User: A tryptophan stands out among the helices of this site on the non-catalytic subunit of class II D-tagatose-bisphosphate aldolase from Gammaproteobacteria.

The target sequence is: MNRVIAIVVQPGVEFDHTQIIHYQPQAAKALSDWIKETPMVYEAHSTDYQTRQAYRALVRDHYAILKVGPALTFALREAIFALAQMENELVSPEQRSRVLEVIDEVMLNEPGYWKKYYRPTWSQAMVDIHFSLSDRIRYYWPHPRIRQSVEKLIANLNNVTLPLGLISQFMPVQFERLSEGVLTPTPHNLIIDKIQDVLRAYRFGCTPDVA

The starting 65-residue minibinder is: MFLFIFIDLFKYIDNEDTEKLTLLLELQMQEVSVVPSPKGDGVYIIADNGDIYFLDKDDNLTKVK

Structure prediction before any mutation:
């Protein structure tokens, strides 16, 4: 195969702490029309959090390289937070991992990876610490206290059978996949499958309908 | 550096699909590029550190370099 040259562009997709700007194929039409007359492809940045159909439209429009930032780690955060909610229903307060509290304590005490990036008011910053789509928790998962709390969370949930109602409530996509028989509901498998939701969306965009 | 420490986080929790979880944790700790396979059989995932992974139609994630 011949060498392919890629041009880095912003195709009108973007995200911040709380908002996503979705792909608008018509707004990108001039870029798409121009490159189709060349042997080149586009490299799209900031593609996180787009719909699976938007990824298909991007690939159709010659964005053959899709850069992914925080979306994978954000899915990990979603899985860990969902499991922590299940733990709150299943485990006595004394035995809980306290993952969310430990994250708060660590990140407030060691603010270097988030403070100049997150929104500045207290209430905004507290929301962003947990839920920012820019996801600066990703730099803190290796912290020894956070690591220990997540290990305890997983151990606690491995000691019980997770009720289907809790999985349905807190991980509804994974509940559907359990019902389809493609997933066994251990904490480990739920985390894997949640992160894979992101990769499956990109794969959908990158594998066109019947060839 | 902190990418390696995070991967250690999950190594003691469950032996099922440990390789798959390890690969996913390696991917989520960094920026990646997703590229369609020319054959239409899946996607290549290219990590900033130069590692290359392939995700096939059946959710099998492999490191192909």

How are its variants compared?

Advisor: Each trial is judged against the parent sequence, the best design so far. Every structure and outcome here is a prediction, with no binding measurement behind it.

User: What does Gln28Phe do?

Advisor: Gln28, in the binder's helix, rests against target Leu72 and hydrogen-bonds to Thr73. The modelled interface deteriorates, so the substitution is dropped. No reliable pose emerges, but a rigid ring probably suits this partly polar spot less than a flexible amide.

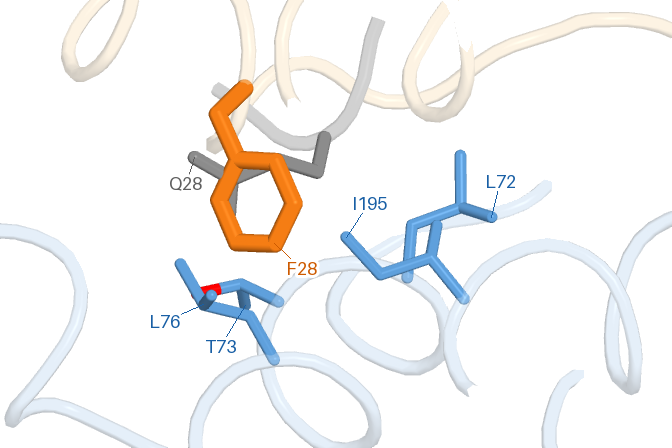
Gln28Phe is overlaid on the parent's pose, with the old side chain gray, the new one orange, and target Leu72, Thr73, Leu76 and Ile195 blue. Only one of the repeated predictions is pictured each time, with dashes for its possible hydrogen bonds; a bond that most other predictions lack is treated as absent in the text.

User: And Leu9Phe?

Advisor: Binder loop residue Leu9 touches target Arg147, Val150 and Glu151. The modelled interface is essentially unchanged, and leucine stays. The ring keeps only Glu151, while binder Phe10 reaches target Ile154, perhaps compensating.

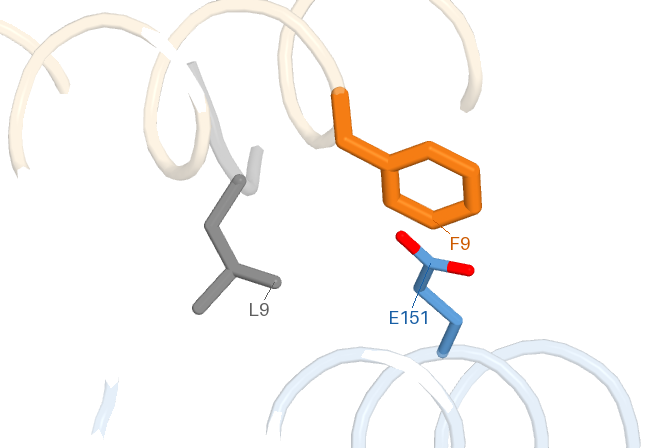
Leu9Phe appears beside target Glu151, with the old binder overlaid on the new pose.

User: What about Leu55Phe?

Advisor: Leu55, on a binder strand, lies against target Leu199 and Arg203. The modelled interface improves, and Phe55 joins the parent sequence. The ring keeps both partners and adds Gln196 and Arg200, probably covering more of the nonpolar stems of this target helix's long side chains.

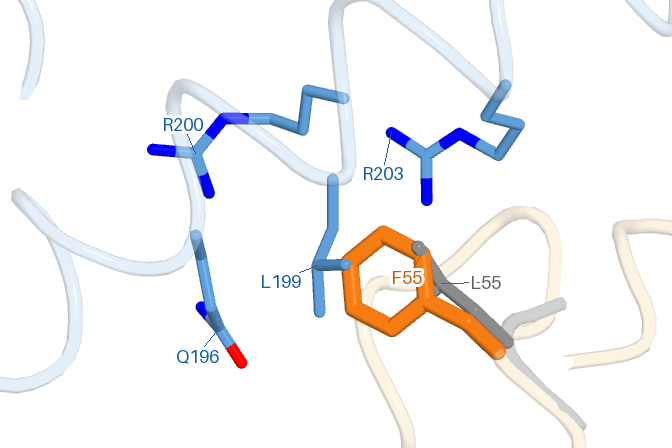
Leu55Phe is shown with target Gln196, Leu199, Arg200 and Arg203.

User: How does Phe4Leu fare?

Advisor: Binder loop residue Phe4 has no lasting target contact. The modelled interface holds level, so Phe4 remains. Leucine finds no partner either, which may explain the indifference.

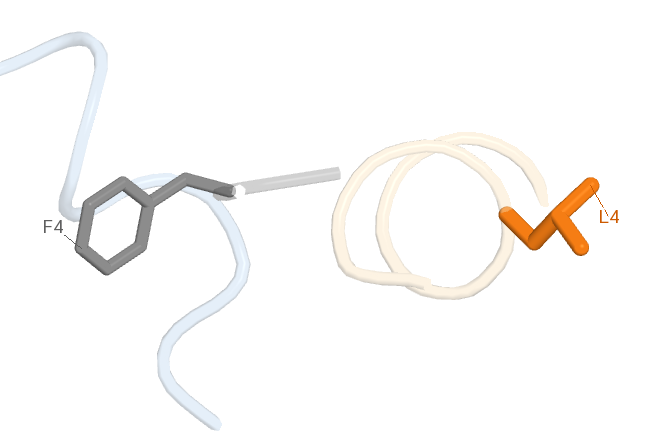
Phe4Leu is shown with the old binder overlaid on the new pose and no target residue nearby.

User: And Asp17Ile?

Advisor: Asp17, in a binder loop, grazes target Asn189 and Ile192. Little changes in the modelled interface, and the parent sequence stands. Isoleucine meets target His188, apparently too small a gain to matter.

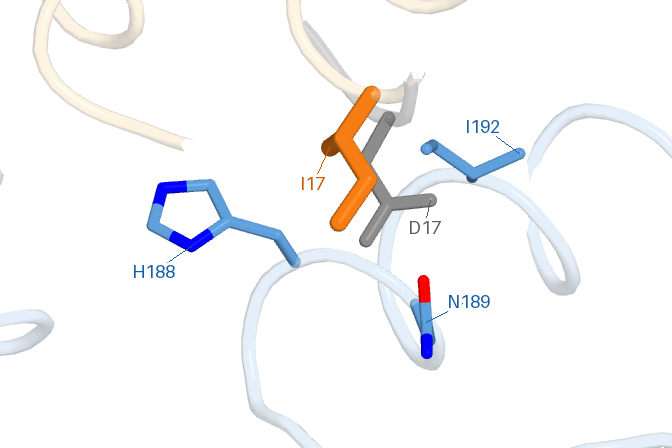
Asp17Ile appears with target His188, Asn189 and Ile192.

User: What happens with Phe4Tyr/Val34Leu/Asp59Thr?

Advisor: Binder Phe4 has no steady partner, Val34 pairs its strand backbone with target Leu66 and touches Tyr202, and binder Asp59 forms salt bridges with target Arg177, Arg200 and Arg203. The modelled interface deteriorates sharply, and all three are discarded. There is no dependable pose to inspect. Losing the charge or the strand-favoring valine could be responsible, but the trial cannot separate them.

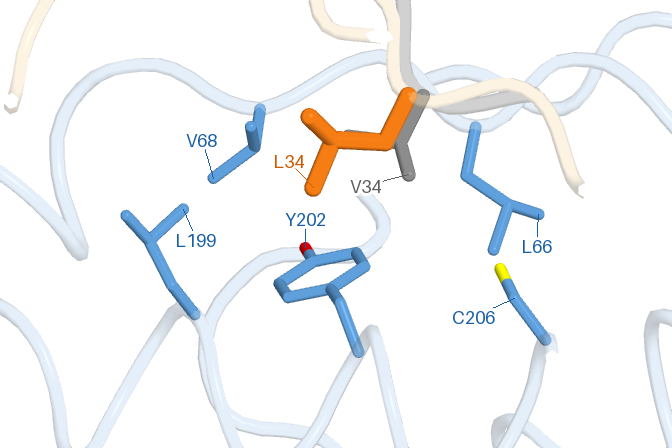
Val34Leu is shown with target Leu66, Val68, Leu199, Tyr202 and Cys206.

User: And Phe4Tyr/Tyr12His?

Advisor: In the binder's loop, Phe4 is unengaged and Tyr12 only brushes target Glu151. The modelled interface stays about the same, and neither substitution is kept. Neither new residue holds a contact. Tyr4 seems tolerated, making it an unlikely cause of the previous loss.

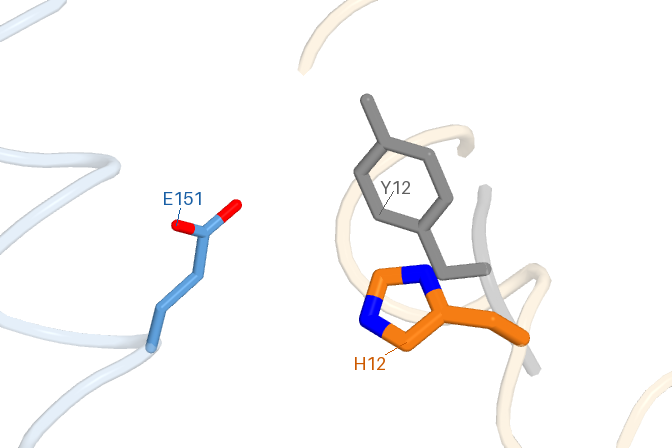
Tyr12His appears near target Glu151.

User: What does Val43Ile do?

Advisor: Binder strand residue Val43 sits against target Arg203 and Cys206. Here the modelled interface improves, and Ile43 is carried forward. It also reaches target Tyr202, so the extra carbon plausibly fills space while preserving the branched shape that strands favor.

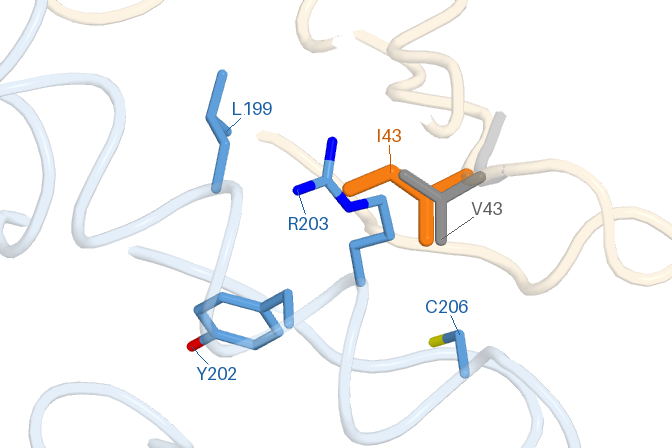
Val43Ile is shown with target Leu199, Tyr202, Arg203 and Cys206.

User: How about Phe6Asp/Asp8Thr/Gln28Asp?

Advisor: Binder Phe6 covers target Leu76, Trp141 and Pro142, Asp8 skims target Arg147, and Gln28 touches target Leu72, Thr73 and Leu76. The modelled interface deteriorates, leaving the parent sequence in place. Asp6 and Thr8 find no steady partners, and Asp28 touches only Thr73, without glutamine's hydrogen bond. Uncovering the hydrophobic patch is a likely cost, though no substitution is isolated.

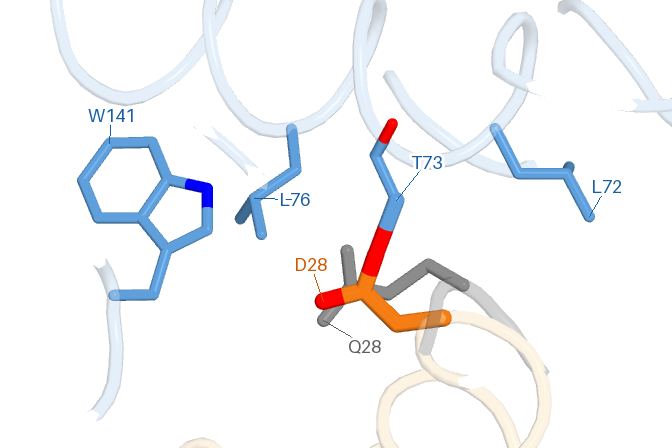
Gln28Asp appears with target Leu72, Thr73, Leu76 and Trp141.

User: And Phe6Asp/Asp8Gly/Ile13Met?

Advisor: Binder Phe6 and Asp8 start as before, and loop residue Ile13 touches target His188. The modelled interface improves, and all three enter the parent sequence. Binder Ile7 takes over target Leu76, Trp141 and Pro142, while Met13 keeps target His188. Gly8 lies lightly along the target helix bearing Val150, and Asp6 approaches the target's like-charged Glu151. Glycine may let the loop rearrange enough to outweigh that repulsion, but the credit belongs to the group.

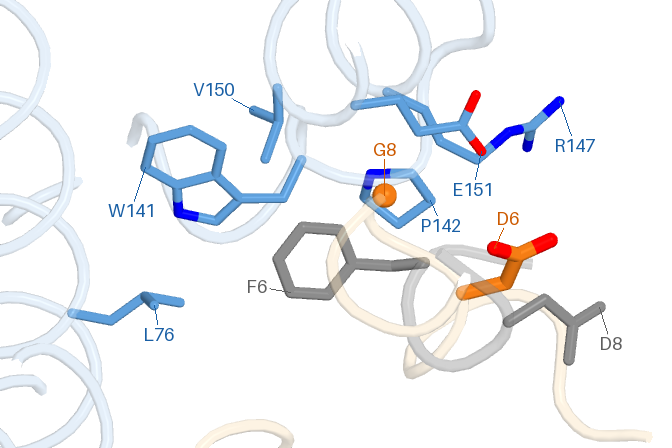
Phe6Asp/Asp8Gly is shown with target Leu76, Trp141, Pro142, Arg147, Val150 and Glu151.

User: What does Phe4Leu do in this background?

Advisor: Binder Phe4 now leans on target Pro142. The modelled interface is much the same, so phenylalanine stays. Leucine scarcely reaches the proline, suggesting that this contact contributes little.

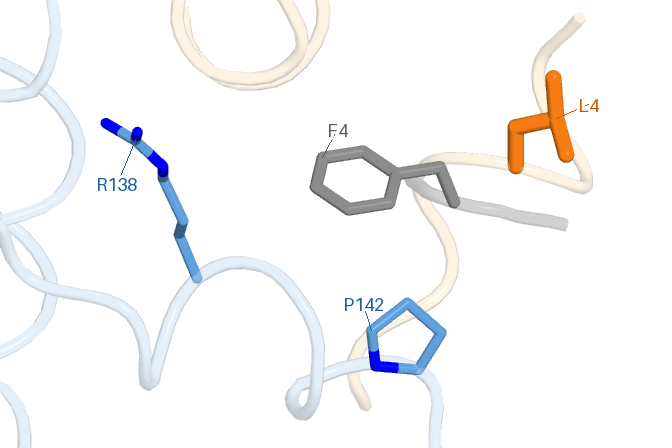
Phe4Leu appears with target Arg138 and Pro142.

User: And Phe4Ile/Val35Ile/Asp56Glu?

Advisor: Binder Phe4 touches target Pro142. On the binder's strands, Val35 meets target Ile65 and Asp56 has a backbone hydrogen bond to target Arg203. The modelled interface deteriorates, and the set is dropped. Ile35 and Glu56 keep those contacts, while Ile4 disengages and binder Tyr12 leaves target Ile154. Similar losses are harmless with Phe4Leu, so the contacts do not explain this result.

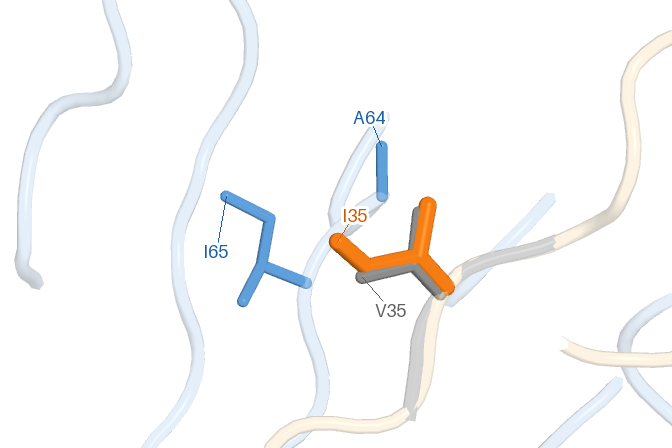
Val35Ile is shown with target Ala64 and Ile65.

User: What about Tyr12Trp/Leu27Tyr/Phe55Asp?

Advisor: Binder Tyr12 contacts target Ile154 and Ala155, helical Leu27 grazes target Leu72, and Phe55 spans the target helix around Leu199. The modelled interface deteriorates greatly, so none is kept. The binder shifts, pulling its Ile7 off target Leu76 and Trp141. Trp12 meets target Val150, Tyr27 has no stable partner, and Asp55 forms a salt bridge with target Arg203. That bridge probably cannot replace the ring's broad packing, although either new aromatic could also contribute.

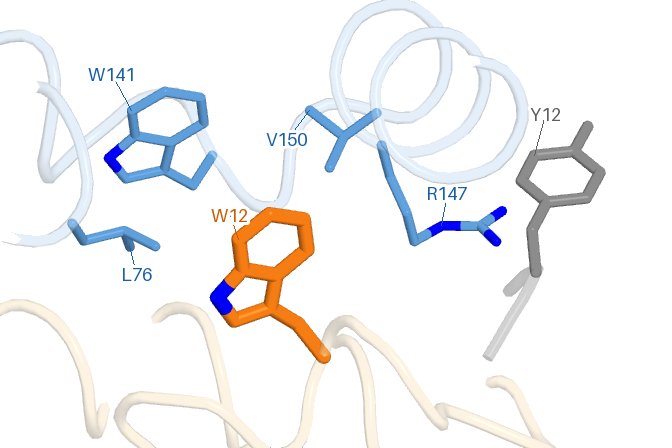
Tyr12Trp appears with target Leu76, Trp141, Arg147 and Val150, with the old binder overlaid on the new pose.

User: How does Glu16Thr/Glu31Asp fare?

Advisor: Both sit in binder loops, Glu16 without a steady contact and Glu31 against target Lys67. The modelled interface improves, and the pair joins the parent sequence. Thr16 reaches target His188, while Asp31 touches target Gly69 and forms a salt bridge with Arg138. Binder Gln28 also gains hydrogen bonds to target Thr73 and Arg138. The shorter acid may place its charge better, though Thr16 could share the credit.

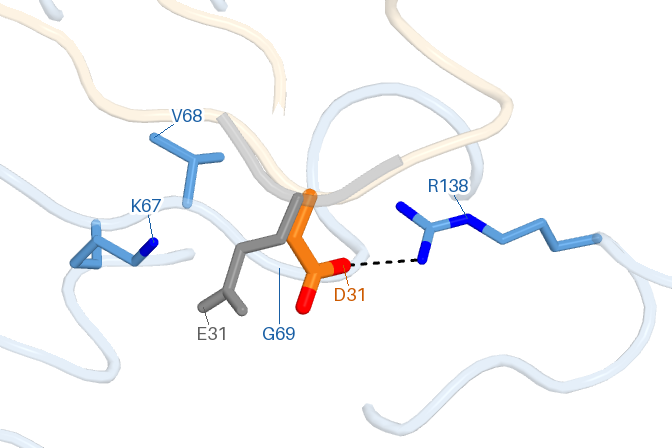
Glu31Asp is shown with target Lys67, Val68, Gly69 and Arg138.

User: And Leu27Phe/Asp58Asn?

Advisor: Binder Leu27 only brushes target Leu72, as loop residue Asp58 does target Arg203. The modelled interface deteriorates severely, and the parent sequence stands. Phe27 holds no contact, Asn58 remains marginal, and the binder shifts, again taking Ile7 off target Leu76 and Trp141. Both trials with a ring at position 27 show this displacement, suggesting that bulk there disturbs the fit, though neither isolates it.

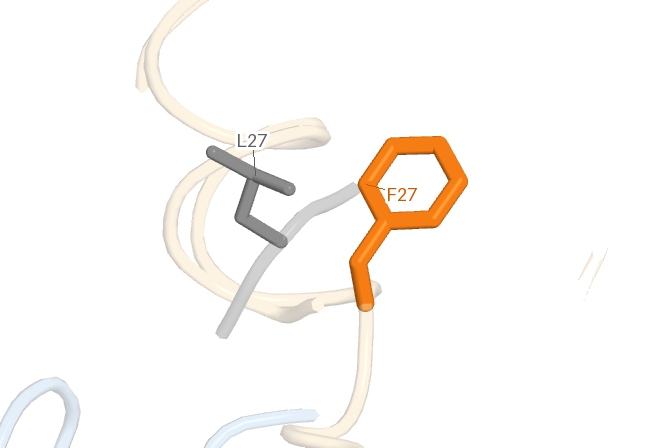
Leu27Phe is shown with the old binder overlaid on the new pose and no target residue nearby.

User: Which design comes out best?

Advisor: The one carrying Phe6Asp/Asp8Gly/Ile13Met/Glu16Thr/Glu31Asp/Val43Ile/Leu55Phe, whose modelled interface is confidently predicted and far better than the starting one.

Its sequence is: MFLFIDIGLFKYMDNTDTEKLTLLLELQMQDVSVVPSPKGDGIYIIADNGDIYFFDKDDNLTKVK

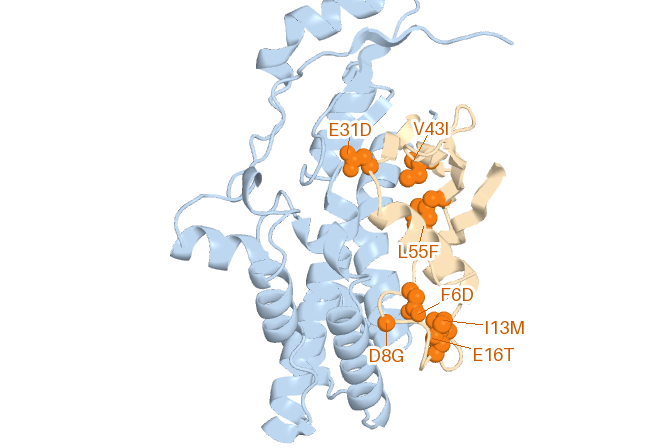
The whole final complex shows the target in pale blue, the binder in pale orange and the substituted side chains as orange spheres.

User: What does this target want from a binder?

Advisor: The predictions favor a binder strand whose Val32 and Val34 pair with the backbone of target Val68 and Leu66, alongside hydrophobic cover for the target helix running through Ile192 to Cys206. Binder Leu24, Ile43, Ile45 and Phe55 supply much of that cover, with the clearest evidence for isoleucine at 43 and phenylalanine at 55.

They also favor a nonpolar loop residue, here Ile7, on target Leu76 and Trp141, and glutamine at binder position 28 beside target Thr73. The best model sets binder acids against target bases: Asp31 with Arg138, Asp48 with Lys67, and Asp59 with Arg177, Arg200 and Arg203.

The predictions disfavor phenylalanine at binder position 28. Less certainly, because the substitutions come in groups, they argue against aspartate at 28 or 55, aromatic rings at 27, and replacing Val34 and Asp59 together.